Researcher: The target is GTP pyrophosphokinase from Roseibacillus persicicus.

Target sequence: MNEMEREALVKLAEEIATKAHDGQFRRGGIIPYIEHPRAVVERVAGDHEAEVVAWLHDVIEDTSESAESLIEAGVPEYLVAEVVLLTKTREAVYDQYLERIAASPIACRVKIADMLSNLADHPTRKQIRKYARGLLRLTRDSS

Starting minibinder: QEDDRRKSKSARIDKFLLKALRAILEFLLEELDSDDDDDDDWKEEPELLKILMDVLDKLRRSQ

Structure prediction before any mutation:
């Protein structure tokens, strides 16, 4: 994939996420929700696969988009699979969810960026505890 | 050759910053694990939050 194709794919992901999250807000309705995936994308800038997944990481969880709709929109299936990994199911135990994410380099990088973005945005004590444990799990080196 | 050395230095700085981040996170967990009631009651660690944000900012720049 050449550079122009990579840029076009990232732009497609941004357009999908922007449309899907339209009318959604965070922090009491003040900040458009799209600003969260944007912050995550900035933390993985330079890695087009991670940027695509970062733009889309909440669209299945928080909107009417599905794995099928993302594939139909032109997102490569292997990247949609990463978005699916990042989508927490109702039945998932959080530790098992993080273990599946840790096994994928793309999903892991995006989840670390997601956790860092949330820690930078006025976290509660419960959020600090959750993301600190998650970051320690996901950044565990093999040395 | 100069670009390779700069990339190697950047990678070493990133590893150091990650180590610092992990140490801060472990310290925060020790303090927070003794109190697990209220999400809205975070007020005793403004300096620690500043240090965490500084490390996060440095990691973002060195990506």
């Amino acid at each position: 994939m050449n550079e122009m194709e990579r840029e076009a794919l990232v732009k497609l992901a941004e357009e999908i996420a922007t449309k899907a999250h339209d009318g959604q807000f965070r922090r009491g309705g003040i900040i458009p929700y799209i600003e969260h995936p944007r912050a995550v994308v900035e933390r993985v800038a330079g890695d087009h696969e991670a940027e695509v997944v970062a733009w889309l990481h909440d669209v299945i969880e928080d909107t009417s988009e599905s794995a099928e709709s993302l594939i139909e929109a032109g997102v490569p299936e292997y990247l949609v699979a990463e978005v699916v990994l990042l989508t927490k199911t109702r039945e998932a135990v959080y530790d098992q969810y993080l273990e599946r994410i840790a096994a994928s380099p793309i999903a892991c990088r995006v989840k670390i960026a997601d956790m860092l973005s949330n820690l930078a945005d006025h976290p509660t004590r419960k959020q600090i505890r959750k993301y600190a444990r998650g970051l320690l799990r996901l950044t565990r080196d093999s040395s | 050759q100069e670009d390779d050395r700069r990339k190697s230095k950047s990678a070493r700085i990133d590893k150091f910053l990650l180590k610092a981040l992990r140490a801060i996170l472990e310290f925060l967990l020790e303090e927070l694990d003794s109190d697990d009631d209220d999400d809205d009651d975070w007020k005793e660690e403004p300096e620690l939050l500043k240090i965490l944000m500084d490390v996060l900012d440095k990691l973002r720049r060195s990506q």

Modeller: Every structure and outcome here is a computer prediction, not a measurement.

Researcher: The first round is D36S, in the binder's loop, where Asp36 grazes the target's Arg129. What happens?

Modeller: It ranks level with the starting design, which remains the reference. Ser36 makes no lasting contact, and the aspartate's charge appears dispensable.

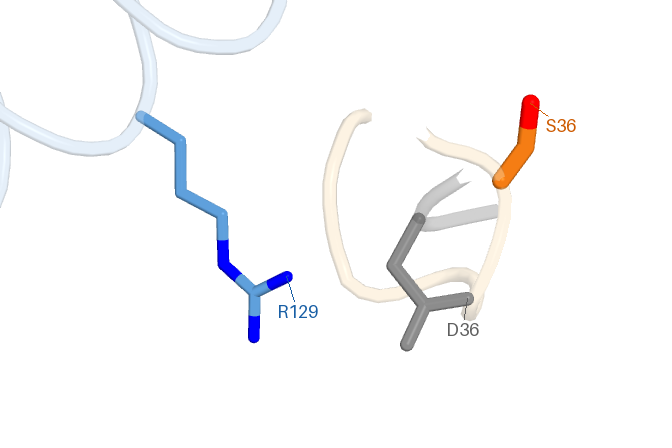
D36S near the target's Arg129, with the old side chain gray, the new one orange and target residues blue. The close-ups each come from a single predicted structure, whose polar contacts are dashed; some don't hold up in repeat predictions, and the text doesn't count them.

Researcher: In the same loop, Asp39 rests against the target's Lys126 and hydrogen-bonds to its backbone. What about D39A?

Modeller: The ranking hardly moves, so the reference stays. Ala39 only brushes the target's Arg125, and the binder's Asp33 loses its salt bridge to Arg129. These polar contacts seem to contribute little.

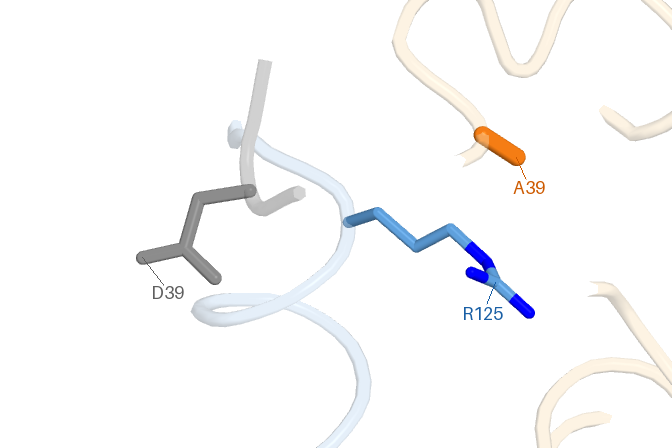
D39A beside the target's Arg125, with the old binder overlaid on the new pose.

Researcher: E44D shortens a glutamate in the binder's second helix that just reaches the target's Arg125.

Modeller: No real change, and it is not kept. Asp44 has no stable partner, and the binder's Asp39 stops leaning on Lys126, again without evident cost.

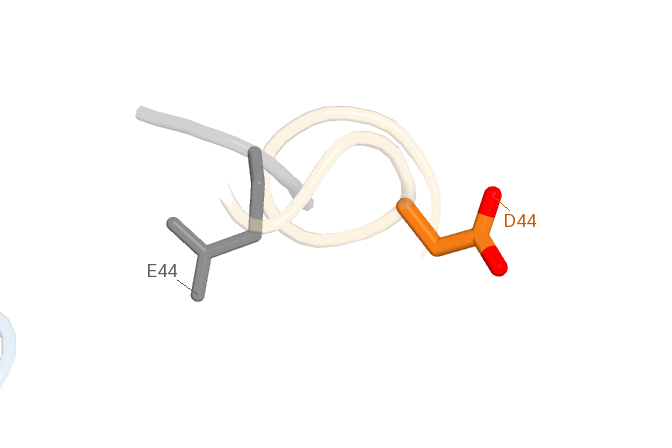
E44D, with the old binder overlaid on the new pose and no target residue close enough to draw.

Researcher: Its neighbour Glu45 has no consistent contact with the target. How does E45L fare?

Modeller: It ranks better and becomes the reference. Leu45 settles against the target's Ile128, plausibly covering a hydrophobic surface that suits glutamate poorly. The pose also shifts, parting the binder's Asp39 from Lys126 and its Trp42 from Arg125 and Ile128, so the new contact may not be the whole explanation.

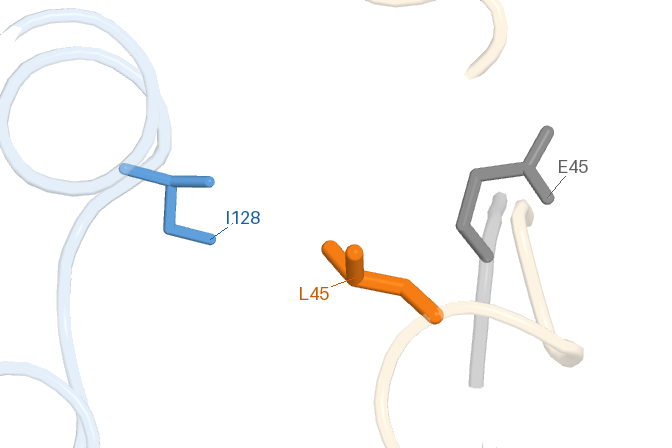
E45L beside the target's Ile128.

Researcher: In the binder's first helix, Leu32 lies against the target's Arg125, Ile128 and Arg129. What does L32Q do?

Modeller: That ranks far worse and is dropped. The variant has no reliable predicted placement. Arginine's stem is nonpolar, so these target residues probably offer a greasier surface than their charges suggest, better matched by leucine than by an amide.

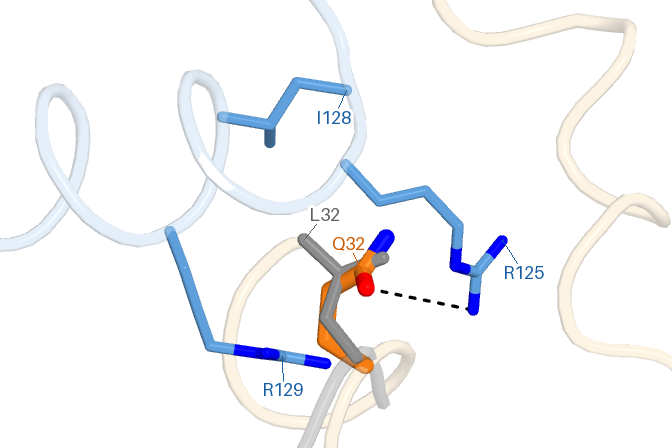
L32Q with the target's Arg125, Ile128 and Arg129.

Researcher: Also in that helix, Arg22 sits against the target's Leu136 and hydrogen-bonds to its backbone and to Thr139. And R22Y?

Modeller: Far worse than the reference, leaving the binding arrangement uncertain. A rigid tyrosine probably cannot reproduce the hydrogen bonds that arginine makes with its flexible reach and branched tip.

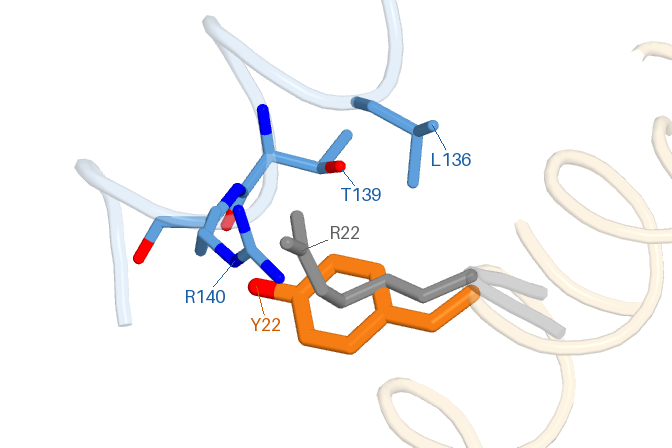
R22Y with the target's Leu136, Thr139 and Arg140.

Researcher: One turn along, Glu26 also touches the target's Leu136. How about E26V?

Modeller: It ranks about equally and is not adopted. Val26 keeps that contact, which suggests that the side chain's carbon atoms suffice and the charge is optional.

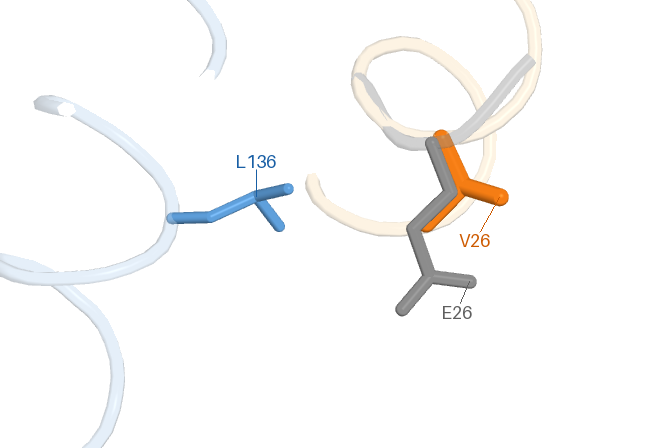
E26V against the target's Leu136.

Researcher: L45F puts a ring in place of the leucine that meets the target's Ile128.

Modeller: The result is essentially a tie, so leucine stays. Phe45 reaches the target's Pro123 as well as Ile128. Either hydrophobic residue seems to serve, and the extra contact brings no clear benefit.

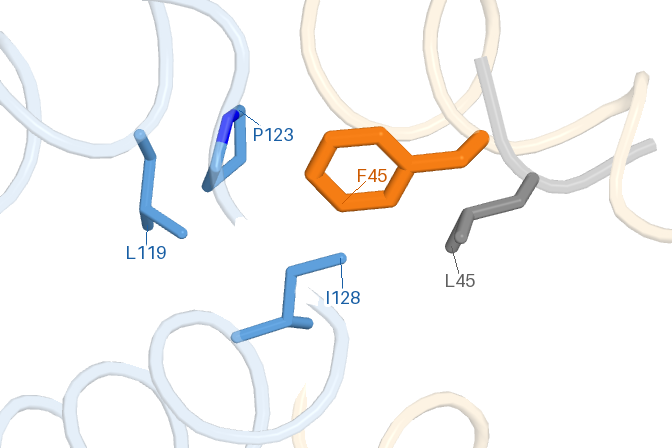
L45F with the target's Leu119, Pro123 and Ile128.

Researcher: In the reference, Leu18 of the first helix only skims the target's Thr139. What comes of L18F?

Modeller: It ranks worse and is set aside, with no dependable pose. So faint an original contact does not explain the loss, though the ring may be awkward to accommodate.

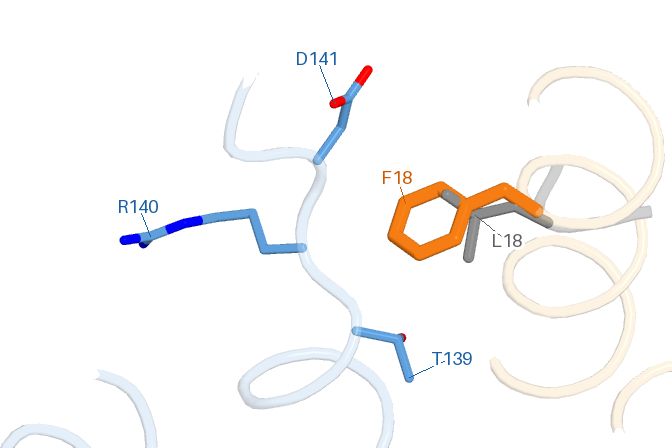
L18F near the target's Thr139, Arg140 and Asp141.

Researcher: L29G removes a first-helix side chain that nestles among the target's Arg129, Ala132 and Arg133.

Modeller: The design ranks far worse, and its position on the target becomes unclear. Glycine leaves nothing to fill the space over the small alanine and also tends to destabilize helices. Either could contribute, and Leu29 stays.

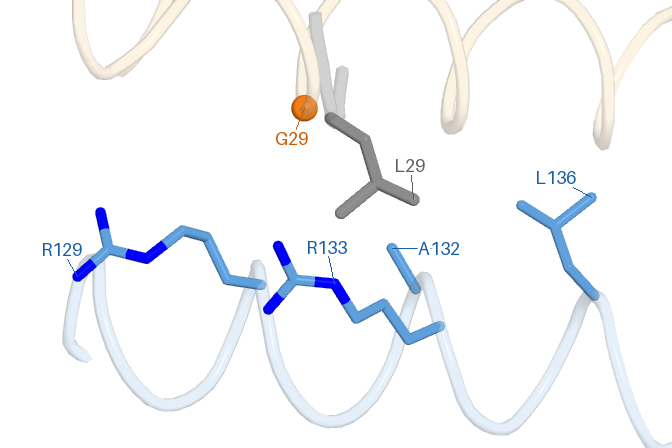
L29G with the target's Arg129, Ala132, Arg133 and Leu136, the variant overlaid on the earlier design's pose.

Researcher: Late in the second helix, Arg60 hydrogen-bonds to the backbone of the target's Arg43. What about R60H?

Modeller: This ranks better, giving a new reference. His60 lies against the target's Arg109. The binder's Asp57 gains a salt bridge to Arg43, Leu56 meets Leu135 and Asp39 meets Arg125, while Leu45 leaves Ile128. Removing a positive charge near target arginines may let this helix seat more comfortably.

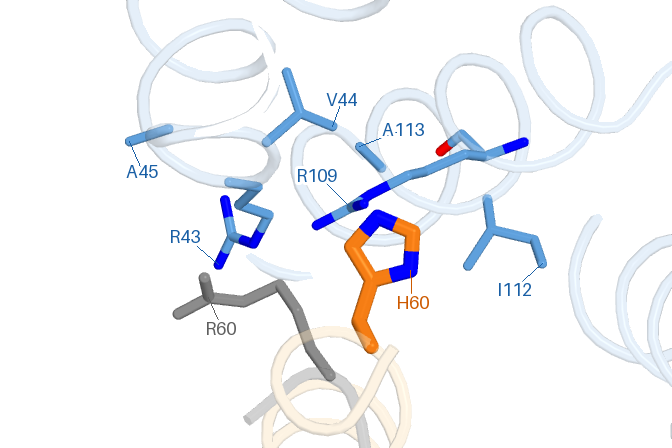
R60H among the target's Arg43, Val44, Ala45, Arg109, Ile112 and Ala113.

Researcher: Leu52, in the same helix, makes glancing contact with the target's Leu119. How does L52E compare?

Modeller: It ranks worse and is discarded. Glu52 finds no lasting partner. The binder's Leu32 gains a backbone hydrogen bond to Arg125, which Asp39 no longer rests on. A charge may be unwelcome beside the target's leucines, or Leu52 may support the binder's own fold.

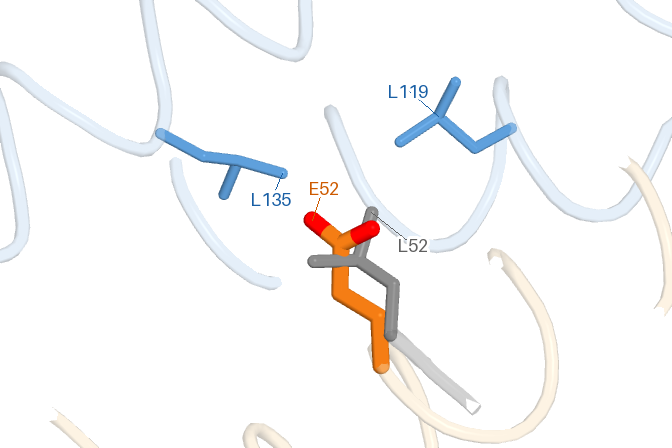
L52E near the target's Leu119 and Leu135.

Researcher: L29Q returns to the leucine among the target's Arg129, Ala132 and Arg133.

Modeller: Leucine stays, since the variant ranks far worse and cannot be placed with confidence. Glutamine is comfortable in helices and similar in size to leucine. Together with the glycine result, that points to a need for hydrophobic bulk.

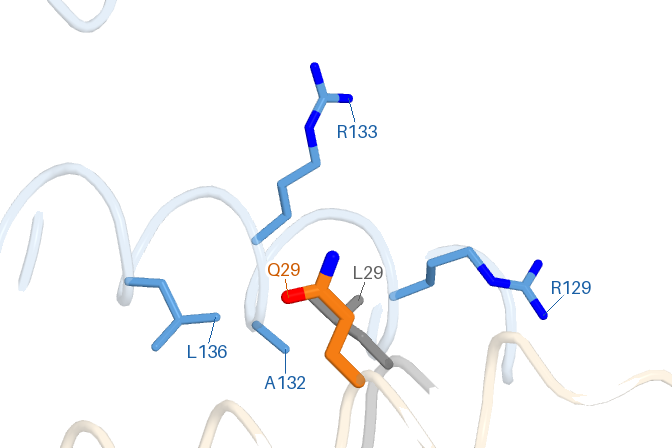
L29Q with the target's Arg129, Ala132, Arg133 and Leu136.

Researcher: R22K keeps the charge of the arginine that hydrogen-bonds to the target's Leu136 backbone and Thr139. What follows?

Modeller: A far worse ranking, so the reference holds. Lys22 still touches Leu136, and the binder's Leu21 now meets Thr139, but the hydrogen bonds are gone. As with tyrosine, the likely missing piece is arginine's guanidinium group, which can donate in several directions at once.

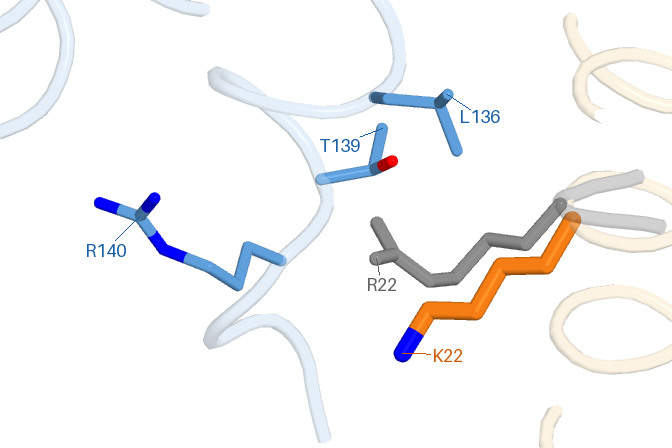
R22K with the target's Leu136, Thr139 and Arg140.

Researcher: Leu25, in the first helix, fits against the target's Ala132, Leu135 and Leu136. And L25Y?

Modeller: It ranks far worse, yields no trustworthy pose and is not kept. This nonpolar hollow probably lacks room for a ring, or a partner for its hydroxyl.

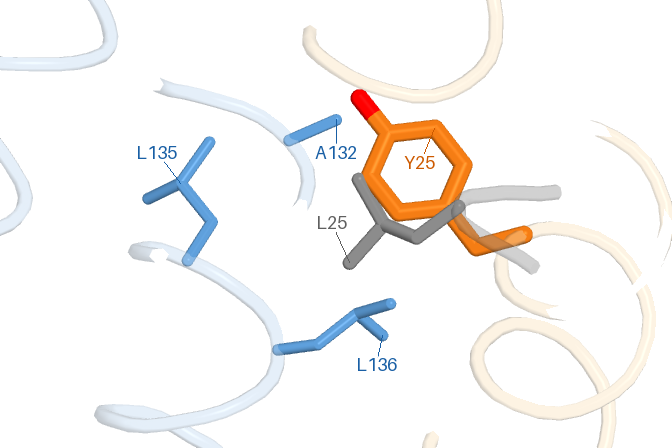
L25Y with the target's Ala132, Leu135 and Leu136.

Researcher: H60M replaces the histidine lying against the target's Arg109. Where does that land?

Modeller: It ranks far better and takes over as the reference. Met60 contacts the target's Ile112 and Ala113, and the binder's Leu56 now reaches Ile112 too. A flexible, nonpolar side chain appears to exploit a hydrophobic patch that suits arginine and histidine less well.

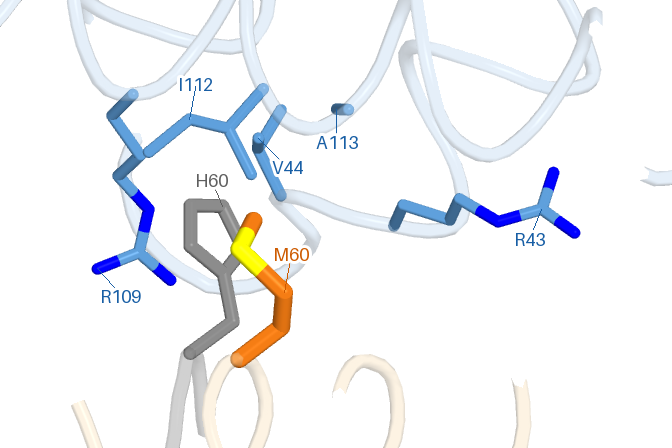
H60M among the target's Arg43, Val44, Arg109, Ile112 and Ala113.

Researcher: At the binder's C-terminus, Gln63 lightly touches the target's Arg109. What does Q63S do?

Modeller: The ranking is much the same, and glutamine stays. Ser63 hydrogen-bonds to Arg109, but such a bond at an exposed chain end probably gains little over bonding to water.

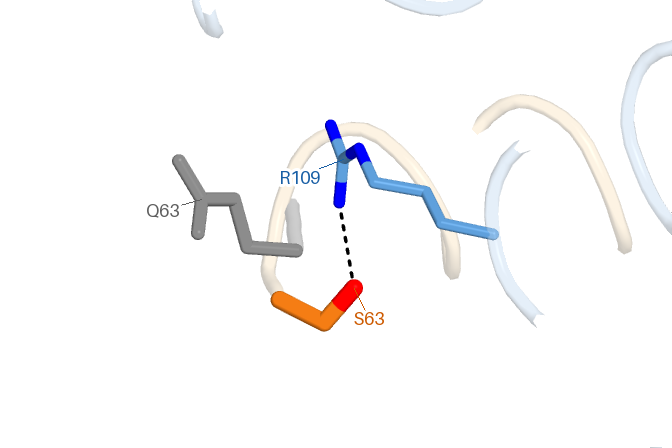
Q63S beside the target's Arg109.

Researcher: Which design is best overall?

Modeller: The one carrying E45L and R60M, the latter reached through histidine. It ranks far better than the start, with a confidently predicted interface.

Final sequence: QEDDRRKSKSARIDKFLLKALRAILEFLLEELDSDDDDDDDWKELPELLKILMDVLDKLMRSQ

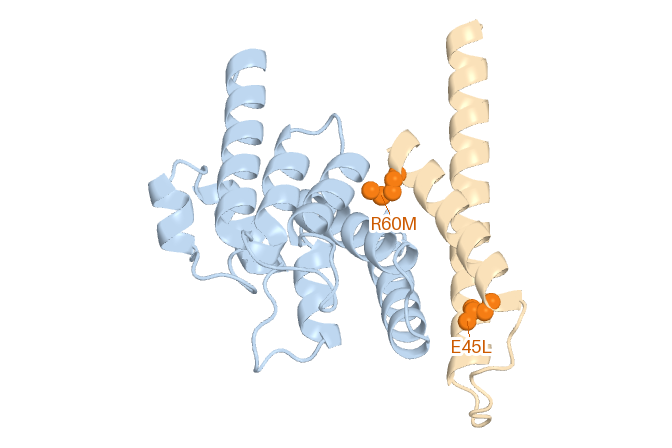
The final complex, with the target pale blue, the binder pale orange and side chains differing from the start as orange spheres.

Researcher: So what does this target want from a binder?

Modeller: The predictions favor two helices presenting mostly nonpolar side chains. On the first, Leu25, Leu29 and Leu32 cover the target's helix from Arg125 to Leu136, while Arg22 hydrogen-bonds to the Leu136 backbone and Thr139. Even lysine does not stand in for that arginine.

On the second, Met60 and Leu56 cover the patch around the target's Ile112, Met53 meets Leu116, Leu119 and Ala120, and Leu49 meets Ile128. Position 45 prefers a hydrophobic residue to glutamate, although Leu45's direct contact does not persist. The binder's Asp33 and Asp57 pair with the target's Arg129 and Arg43, but no substitution tests them, or positions 49, 53 and 56.

The predictions argue against aromatic rings at binder positions 18, 22 and 25, glutamine at 29 or 32, glycine at 29, glutamate at 52 and arginine at 60. Positions 26, 36, 39, 44 and 63 tolerate the substitutions tried, without gain.